# Reading mutations at an antibody's interface with a Campylobacter acetyltransferase

The target is a putative acetyltransferase from Campylobacter, or possibly one domain of it: MFKIKELEEKDLSTLVAMLKELAEYENMLDEFKCDESILKKSLLKEKYAQALILEYDNKPIGYVIYFFNFSSFWGRGGIYLEDLYIRKEFRKRGFAKEVFKYLARICKEKDLKRIEWVCLRDNDLGINFYEKLGAKDMSVKWLTYRLDGENLEALL

The starting binder is an antibody Fv: VH: QVQLQQSGPRLVRPSQTLSLTCAISGDSNPDDVYSWSWIRQSPSRGLEWLGRTLVVISWRNDYAVSVKSRITVNPDTSRNQFTLQLNSVTPEDTALYYCARRVATDDKAYFDYWGQGTLVTVSS VL: QSALTQPASVSGSPGQSITISCTGTSSVARFMHNVTWYQQHPDKAPKVLLYYLNKRPSGVSSRFSGSKSGNTASLTISGLQAEDQADYHCSSLAKRELYVFGGGTKLTVL

Computed backbone of the complex, before any changes:
Amino acid sequence: MFKIKELEEKDLSTLVAMLKELAEYENMLDEFKCDESILKKSLLKEKYAQALILEYDNKPIGYVIYFFNFSSFWGRGGIYLEDLYIRKEFRKRGFAKEVFKYLARICKEKDLKRIEWVCLRDNDLGINFYEKLGAKDMSVKWLTYRLDGENLEALL
Amino acid sequence: QVQLQQSGPRLVRPSQTLSLTCAISGDSNPDDVYSWSWIRQSPSRGLEWLGRTLVVISWRNDYAVSVKSRITVNPDTSRNQFTLQLNSVTPEDTALYYCARRVATDDKAYFDYWGQGTLVTVSS
Amino acid sequence: QSALTQPASVSGSPGQSITISCTGTSSVARFMHNVTWYQQHPDKAPKVLLYYLNKRPSGVSSRFSGSKSGNTASLTISGLQAEDQADYHCSSLAKRELYVFGGGTKLTVL
């Protein structure tokens, strides 16, 4: 039975394990820097983002990380979906769509008007799924900018 | 089990349009996602990806920067084929042209089937 | 100038191990963990050898392995055989291009 629950402190070790699984699968483990104390501070204390644990038959099978964002012209909030991860053996079973339905219910309850995310430009599997949901590619009009590392520090 | 069969002219004059067709046959897994590309090869530049089409609700096209102003890739799902049009060709467009399928699943993504190749010469 | 740089040629003797490099410029550096390798024999279309840096499709010999260090991906062929004589191409996503290929490496088995 598929279930979505909010992250609790007892789930932190499980979340770290799944984040490591994704980093290892993507050959990015050398860049992986999370641990339980970092996630406890960021997700439970400071609440920079929300985390969900995906379960099947009471066992963890994936996670979601999202946060709230805002449109100044509409005066309305939204959701930014940072991560949606499902363990390989539980994919293609409709669970990703159930996650989007869950996020849509949050949007209805809080009067939020959109869900936004990014994916790799060659992620045809993801693109196919997102467009069938009715999502639109917004990259034609908008550039994405990031200021980080030494360049961010240079402003201090 | 999947075949890509190319057709089209092998000699094109400068300033004309190069048109190639790739016919698709065989059985594909309906649960997987496929996109359809044109890739060319020359001794001086090696393999060059030119563009692709991905058909979902509507079709999505992406093109290489070097040819973006001159290229169109069109799906024809009723005939199970897709085409390349490259306008205003020059001798630098002389190459071996391939069509190729790219498969995407939850654990793999790569060009898994290629056409036989068509050597196109652009010359007067 | 290709965004992925490969040596023009490498050679080896039967039974040896050889390595073919694929170095990305800044336009591909962020994507080098997902490099794909293709083998191409004369007069044939390319055939996938490795994807996602180091994963082998069904039917590809375990003599082929992939790795990365910094912005350089490497294809290693152990136990070199005469049939390995071919051209080898790396490919990746790039900053401005959906797919780019390296210039290719001709492997000669002596």
């Amino acid at each position: 039975m598929f279930k979505i629950k909010e992250l609790e402190e007892k789930d932190l070790s499980t979340l770290v394990a799944m984040l490591k699984e994704l980093a290892e699968y993507e050959n990015m483990l050398d860049e992986f820097k999370c641990d339980e104390s970092i996630l406890k501070k960021s997700l439970l204390k400071e609440k920079y983002a929300q985390a969900l644990i995906l379960e099947y038959d009471n066992k963890p099978i994936g996670y979601v990380i999202y946060f709230f964002n805002f449109s100044s012209f509409w005066g309305r909030g939204g959701i930014y979906l940072e991560d949606l991860y499902i363990r390989k053996e539980f994919r293609k079973r409709g669970f990703a769509k159930e996650v989007f339905k869950y996020l849509a219910r949050i949007c209805k309850e809080k009067d939020l008007k959109r869900i936004e995310w990014v994916c790799l430009r060659d992620n045809d599997l993801g693109i196919n799924f997102y467009e069938k949901l009715g999502a639109k590619d917004m990259s034609v009009k908008w550039l994405t900018y990031r200021l980080d590392g030494e360049n961010l520090e240079a402003l201090l | 089990q999947v075949q890509l069969q190319q057709s089209g002219p092998r000699l094109v004059r400068p300033s004309q349009t190069l048109s190639l067709t790739c016919a698709i046959s065989g059985d594909s897994n309906p649960d997987d996602v496929y996109s359809w590309s044109w890739i060319r090869q020359s001794p001086s530049r090696g393999l060059e990806w030119l563009g692709r089409t991905l058909v979902v609700i509507s079709w999505r096209n992406d093109y290489a920067v070097s040819v973006k102003s001159r290229i169109t890739v069109n799906p024809d799902t009723s005939r199970n084929q897709f085409t390349l049009q490259l306008n205003s060709v020059t001798p630098e467009d002389t190459a071996l042209y391939y069509c190729a399928r790219r498969v995407a699943t939850d654990d793999k993504a790569y060009f898994d089937y290629w056409g036989q190749g068509t050597l196109v010469t652009v010359s007067s | 100038q290709s965004a992925l740089t490969q040596p023009a040629s490498v050679s080896g003797s039967p039974g040896q191990s050889i390595t073919i490099s694929c170095t990305g410029t800044s336009s591909v550096a962020r994507f080098m963990h997902n490099v794909t390798w293709y083998q191409q024999h004369p007069d044939k279309a390319p055939k996938v050898l490795l994807y996602y840096l180091n994963k082998r499709p069904s039917g590809v010999s375990s003599r082929f392995s992939g790795s990365k260090s910094g912005n350089t991906a490497s294809l290693t062929i152990s136990g070199l055989q005469a049939e390995d004589q071919a051209d080898y191409h790396c490919s990746s996503l790039a900053k401005r291009e959906l797919y780019v290929f390296g210039g290719g490496t001709k492997l000669t088995v002596l």

Antibody residues are marked HC (heavy chain) or LC (light chain), and unmarked residues belong to the target. Numbering runs sequentially along each chain. All structures are computed, and every statement about binding describes the quality of a predicted interface, untested by experiment.

The site includes a loop bearing Arg121 and Asp122 and the helix that follows, from Asp124 to Lys132. At the start, the complementarity-determining region CDR-L3 lies against that loop, while CDR-H1 and CDR-H2 cover the helix. HC Arg102, HC Arg52 and HC Arg60 form salt bridges with Asp122, Asp124 and Asp137, respectively. Elsewhere, HC aspartates pair with Lys88 and Lys92, and CDR-L1 and CDR-L2 meet Asn27.

## 1. LC Leu93 to Pro

Changing LC Leu93 to Pro in CDR-L3 is predicted to be tolerated. Leucine rests against Arg121 and Asp122, whereas proline reaches only Asp122, and LC Ala94 and LC Lys95 lose their backbone hydrogen bonds to Arg121. HC Asp106 also stops packing against Arg91. New packing between HC Arg60 and Ile127 may partly compensate. The starting design remains the current lead.

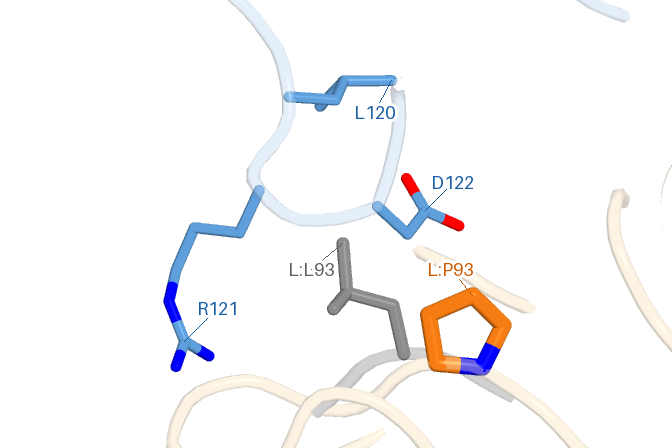
LC Leu93 to Pro, with the old side chain in gray, the new one in orange, and target Leu120, Arg121 and Asp122 in blue. Each close-up shows one of several predicted models, with close polar atoms joined by dashes; the discussion ignores those that don't recur across predictions.

## 2. HC Val33 to Ser

With HC Val33 to Ser in CDR-H1, computed binding goes down sharply. Valine sits against Asp124, Leu125 and Asn128 on the helix. The variant cannot be placed reliably on the target, so its contacts are unknown, but small, polar serine probably covers this surface poorly. Valine stays.

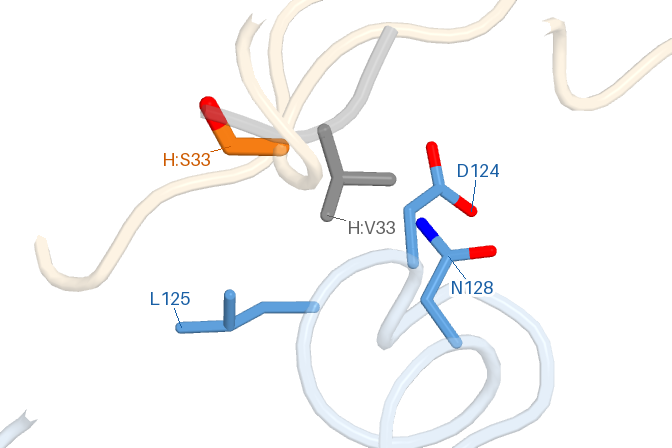
HC Val33 to Ser beside target Asp124, Leu125 and Asn128.

## 3. LC Asn34 to Arg

Mutating LC Asn34 to Arg in CDR-L1 is predicted to be advantageous. Asparagine has no consistent partner, while the longer arginine lies against Leu120 and forms a salt bridge with Asp122. LC Tyr52 also gains packing against Tyr25. These additions appear to outweigh a lost backbone hydrogen bond from LC Glu97 to Arg121. This variant becomes the current lead.

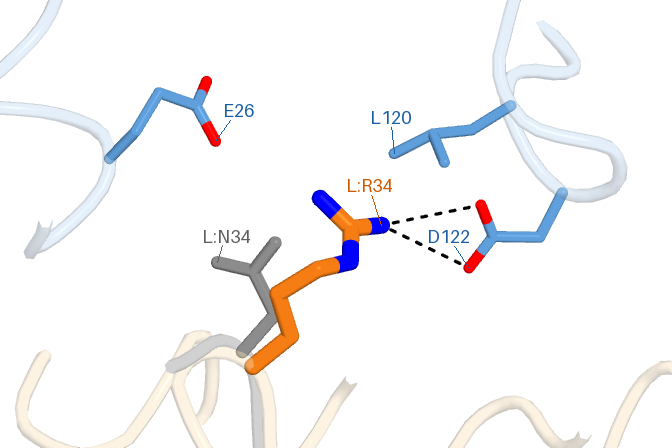
LC Asn34 to Arg with target Glu26, Leu120 and Asp122.

## 4. HC Thr105 to Val

In CDR-H3, HC Thr105 to Val is predicted to be severely damaging. Threonine only grazes Leu125, yet the variant has no dependable modelled placement. The contacts do not explain this. Because valine is similar in shape, the hydroxyl may matter for loop conformation or solvation. The mutation is dropped.

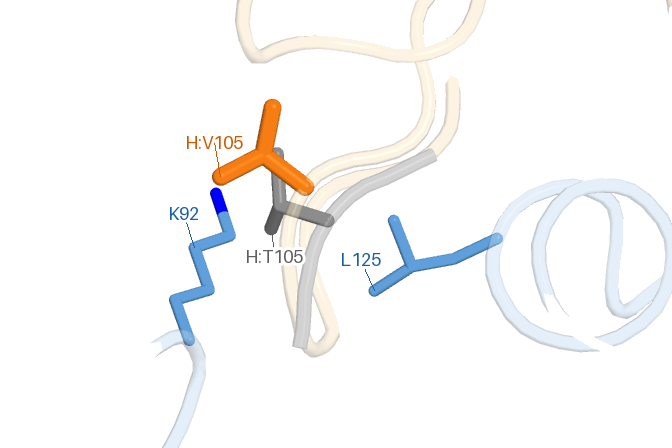
HC Thr105 to Val near target Lys92 and Leu125.

## 5. HC Arg60 to Met

With HC Arg60 to Met in CDR-H2, computed binding goes down steeply. In the current lead, arginine forms salt bridges with Glu131 and Asp137. Methionine is long but uncharged, and the missing charge may be why the variant's position on the target becomes uncertain. Arginine is retained.

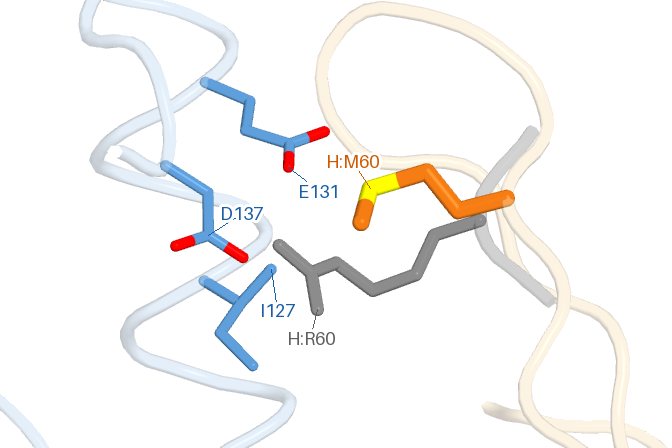
HC Arg60 to Met, overlaid on the earlier design's pose, with target Ile127, Glu131 and Asp137.

## 6. HC Val33 to Tyr

Back in CDR-H1, HC Val33 to Tyr is predicted to be strongly damaging. Valine's fit against Asp124, Leu125 and Asn128 gives way to a complex too uncertain to interpret. Taken with serine, this suggests a snug spot suited to a compact, nonpolar side chain. The current lead is unchanged.

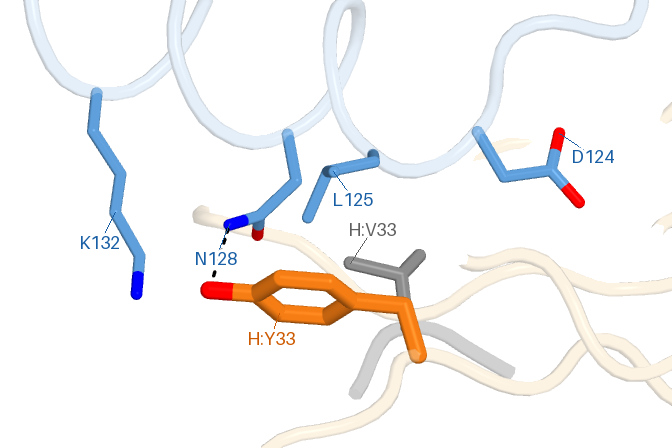
HC Val33 to Tyr with target Asp124, Leu125, Asn128 and Lys132.

## 7. HC Val56 to Thr

On changing HC Val56 to Thr in CDR-H2, computed binding goes up. Valine contacts Asn128 and Lys132. Threonine keeps Asn128, gives up Lys132 and hydrogen-bonds to Glu131, while HC Asp106 gains a salt bridge with Lys88. A hydroxyl on a similarly branched side chain plausibly suits this polar stretch of helix. The mutation is carried forward.

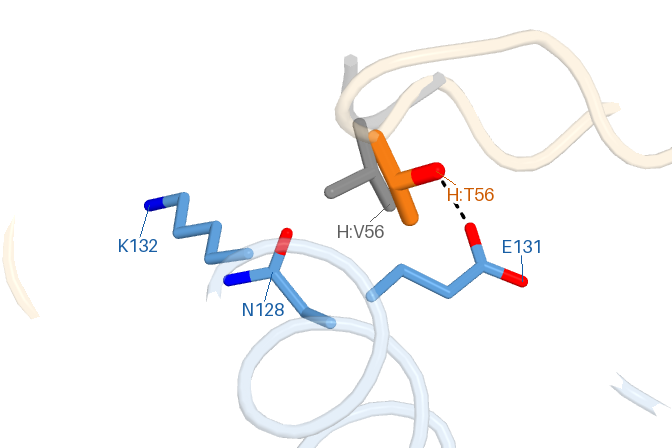
HC Val56 to Thr beside target Asn128, Glu131 and Lys132.

## 8. HC Val55 to Tyr

The neighboring mutation, HC Val55 to Tyr, is predicted to be advantageous. Valine makes no lasting target contact, and tyrosine merely brushes Asn128. However, HC Thr56 now packs against Ile127 and Glu131, and LC Leu93 against Leu120. The benefit may therefore be indirect, arising from how the loops sit. This variant is now the current lead.

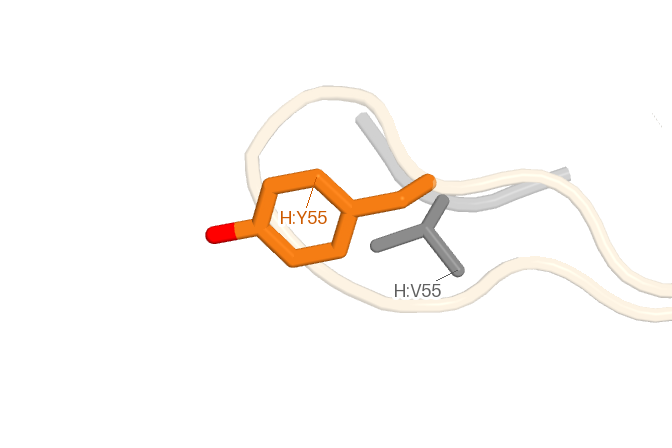
HC Val55 to Tyr, with no target residue near enough to be drawn.

## 9. HC Leu54 to Arg, LC Arg34 to Gly and LC Lys95 to Glu

Combining HC Leu54 to Arg in CDR-H2, LC Arg34 to Gly in CDR-L1 and LC Lys95 to Glu in CDR-L3 makes computed binding go down. HC Arg54 replaces packing against Asp124 with salt bridges to Asp124 and Glu131, and LC Glu95 preserves the backbone hydrogen bond to Arg121. LC Gly34, however, loses hold of Leu120 and Asp122. HC Thr56 and HC Arg60 also come away from Ile127, and HC Asp106 loses its bridge to Lys88.

The losses seem to outweigh the new salt bridges, although no single mutation can be blamed. None is kept.

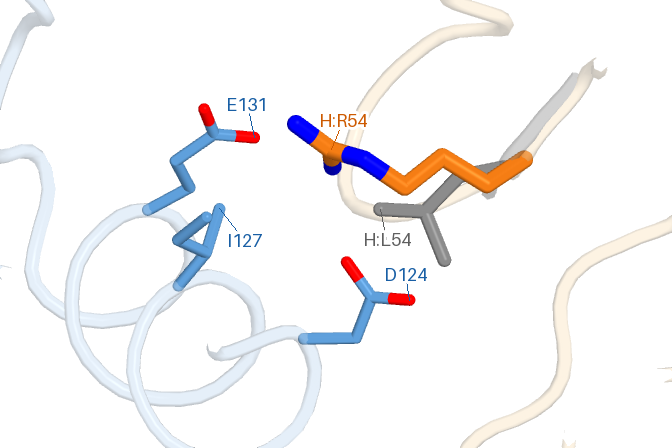
HC Leu54 to Arg with target Asp124, Ile127 and Glu131.

## 10. HC Thr105 to Asp, LC Lys55 to Arg and LC Leu93 to Phe

Together, HC Thr105 to Asp in CDR-H3, LC Lys55 to Arg in CDR-L2 and LC Leu93 to Phe in CDR-L3 are predicted to be damaging. HC Asp105 only skims Lys92 and Leu125, LC Arg55 adds hydrogen bonds to the existing Tyr25 contact, and LC Phe93 covers the same residues as leucine.

Other contacts appear, including a salt bridge from HC Asp62 to Arg121. Meanwhile, HC Asp106 loses its bridge to Lys88, LC Tyr52 its packing against Tyr25, and LC Ala94 its backbone bond to Arg121. This mixed exchange offers no clear cause, and the current lead stands.

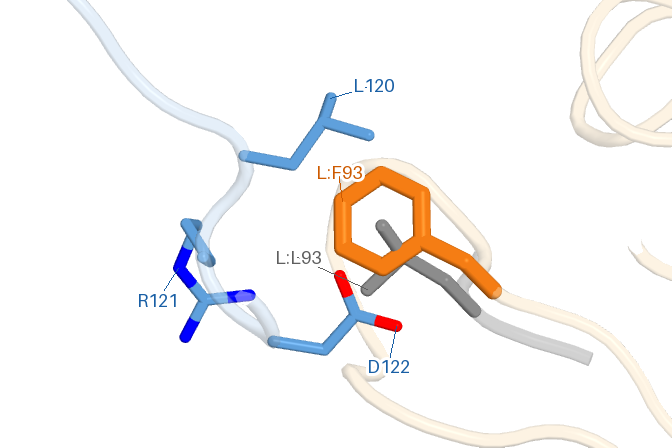
LC Leu93 to Phe beside target Leu120, Arg121 and Asp122.

## 11. HC Ala104 to Ser, LC Tyr52 to Gln and LC Tyr99 to Phe

Together, HC Ala104 to Ser in CDR-H3, LC Tyr52 to Gln in CDR-L2 and LC Tyr99 to Phe in CDR-L3 make computed binding go up. Where alanine hardly reaches Asp124 and Leu125, HC Ser104 packs against both and hydrogen-bonds to the Leu125 backbone. LC Gln52 trades packing against Tyr25 for a hydrogen bond to its backbone, keeping the link to Asn27. LC Phe99 settles against Asp122, which tyrosine only grazes.

HC Asp31 also gains contact with Lys92, and HC Asp107 a hydrogen bond to Tyr25. Pairing polar side chains with exposed target backbone may help, but the credit belongs to the set, which joins the current lead.

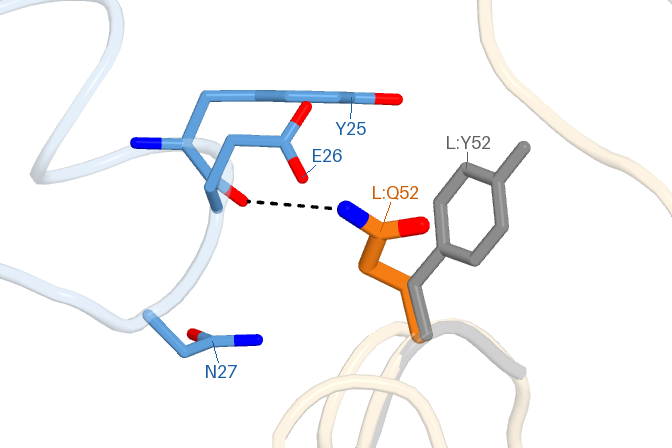
LC Tyr52 to Gln with target Tyr25, Glu26 and Asn27.

## 12. LC Asn54 to Ser

With LC Asn54 to Ser in CDR-L2, computed binding holds about level. Asparagine hydrogen-bonds to Asn27, which the shorter serine scarcely reaches. HC Asp107 and LC Lys55 also lose hydrogen bonds to Tyr25, suggesting that these particular bonds contribute little overall. The current lead keeps asparagine.

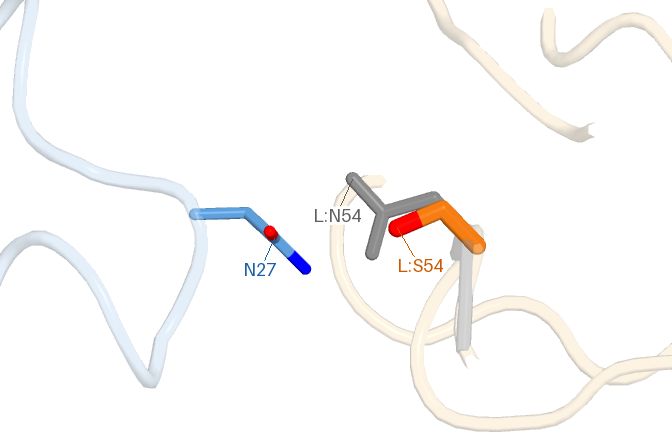
LC Asn54 to Ser near target Asn27.

## 13. LC Leu53 to Val

Also in CDR-L2, LC Leu53 to Val is predicted to be damaging. Both side chains rest against Asn27, but LC His33 loses its backbone hydrogen bond to Asn27 and its packing against Met28, and HC Asp31 leaves Lys92. Leucine's extra reach may support the surrounding contacts. It stays in place.

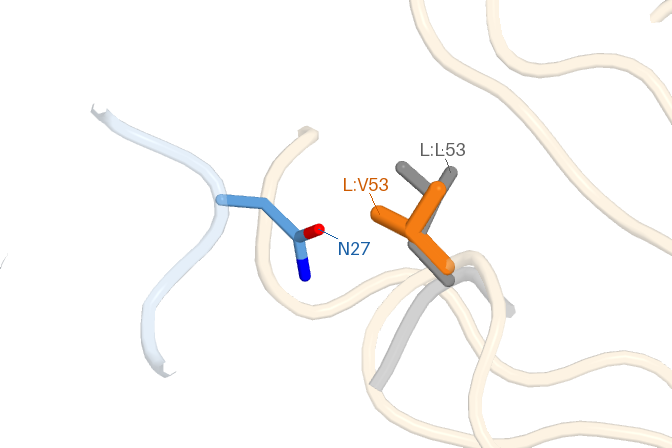
LC Leu53 to Val beside target Asn27.

## 14. LC Phe99 to His

Changing LC Phe99 to His in CDR-L3 is predicted to be tolerated. The smaller, more polar ring makes only glancing contact with Asp122, and HC Asp31 loses its packing against Lys92. Close packing at these spots seems dispensable. The current lead retains phenylalanine.

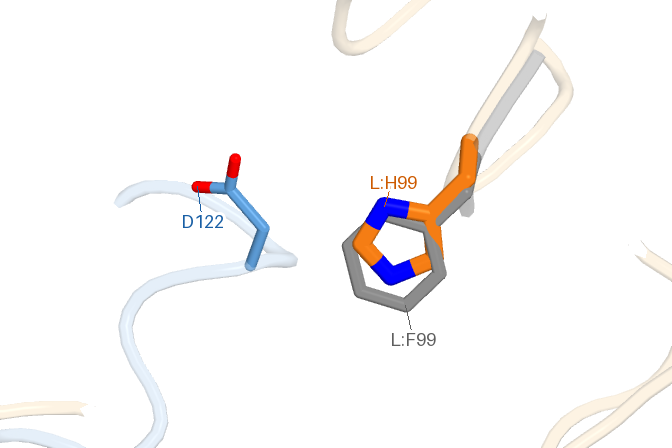
LC Phe99 to His near target Asp122.

## What this target wants from a binder

Variant 11 is the best overall, with predicted binding far above the start. It carries HC Val55 to Tyr, HC Val56 to Thr, HC Ala104 to Ser, LC Asn34 to Arg, LC Tyr52 to Gln and LC Tyr99 to Phe, and its interface is modelled with confidence.

Its sequence is: VH: QVQLQQSGPRLVRPSQTLSLTCAISGDSNPDDVYSWSWIRQSPSRGLEWLGRTLYTISWRNDYAVSVKSRITVNPDTSRNQFTLQLNSVTPEDTALYYCARRVSTDDKAYFDYWGQGTLVTVSS VL: QSALTQPASVSGSPGQSITISCTGTSSVARFMHRVTWYQQHPDKAPKVLLYQLNKRPSGVSSRFSGSKSGNTASLTISGLQAEDQADYHCSSLAKRELFVFGGGTKLTVL

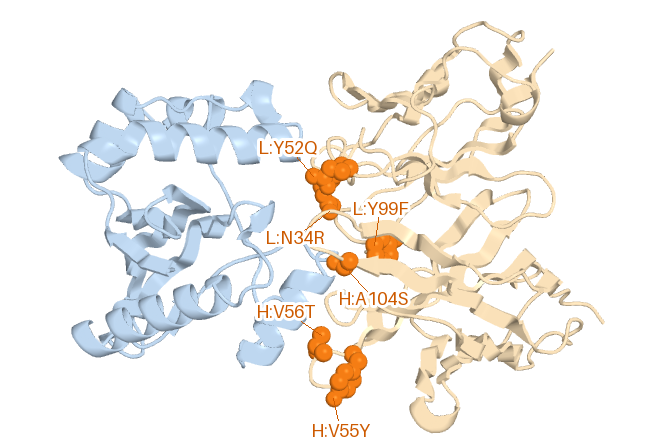
The final complex, with the target in pale blue, the binder in pale orange and side chains that differ from the start as orange spheres.

The predictions favor arginines facing the target's acidic residues, most clearly HC Arg60 at Glu131 and Asp137, and LC Arg34 at Asp122. HC Arg52 and HC Arg102 follow the same pattern, and HC aspartates meet Lys88 and Lys92, though no variant tests those positions.

Along the helix, the predictions favor compact, nonpolar HC Val33 and the hydroxyl of HC Thr56, with HC Tyr55 and HC Thr105 perhaps helping indirectly. Near Asn27, they prefer the full length of LC Leu53. HC Ser104, LC Gln52 and LC Phe99 are supported only as a group, while LC positions 54, 93 and 99 each accept a substitution with little predicted change.

The predictions argue against small polar or bulky aromatic residues at HC 33, removing the charge at HC 60, and valine at HC 105 or LC 53. They also suggest that extra salt bridges need not help when established contacts are lost alongside them.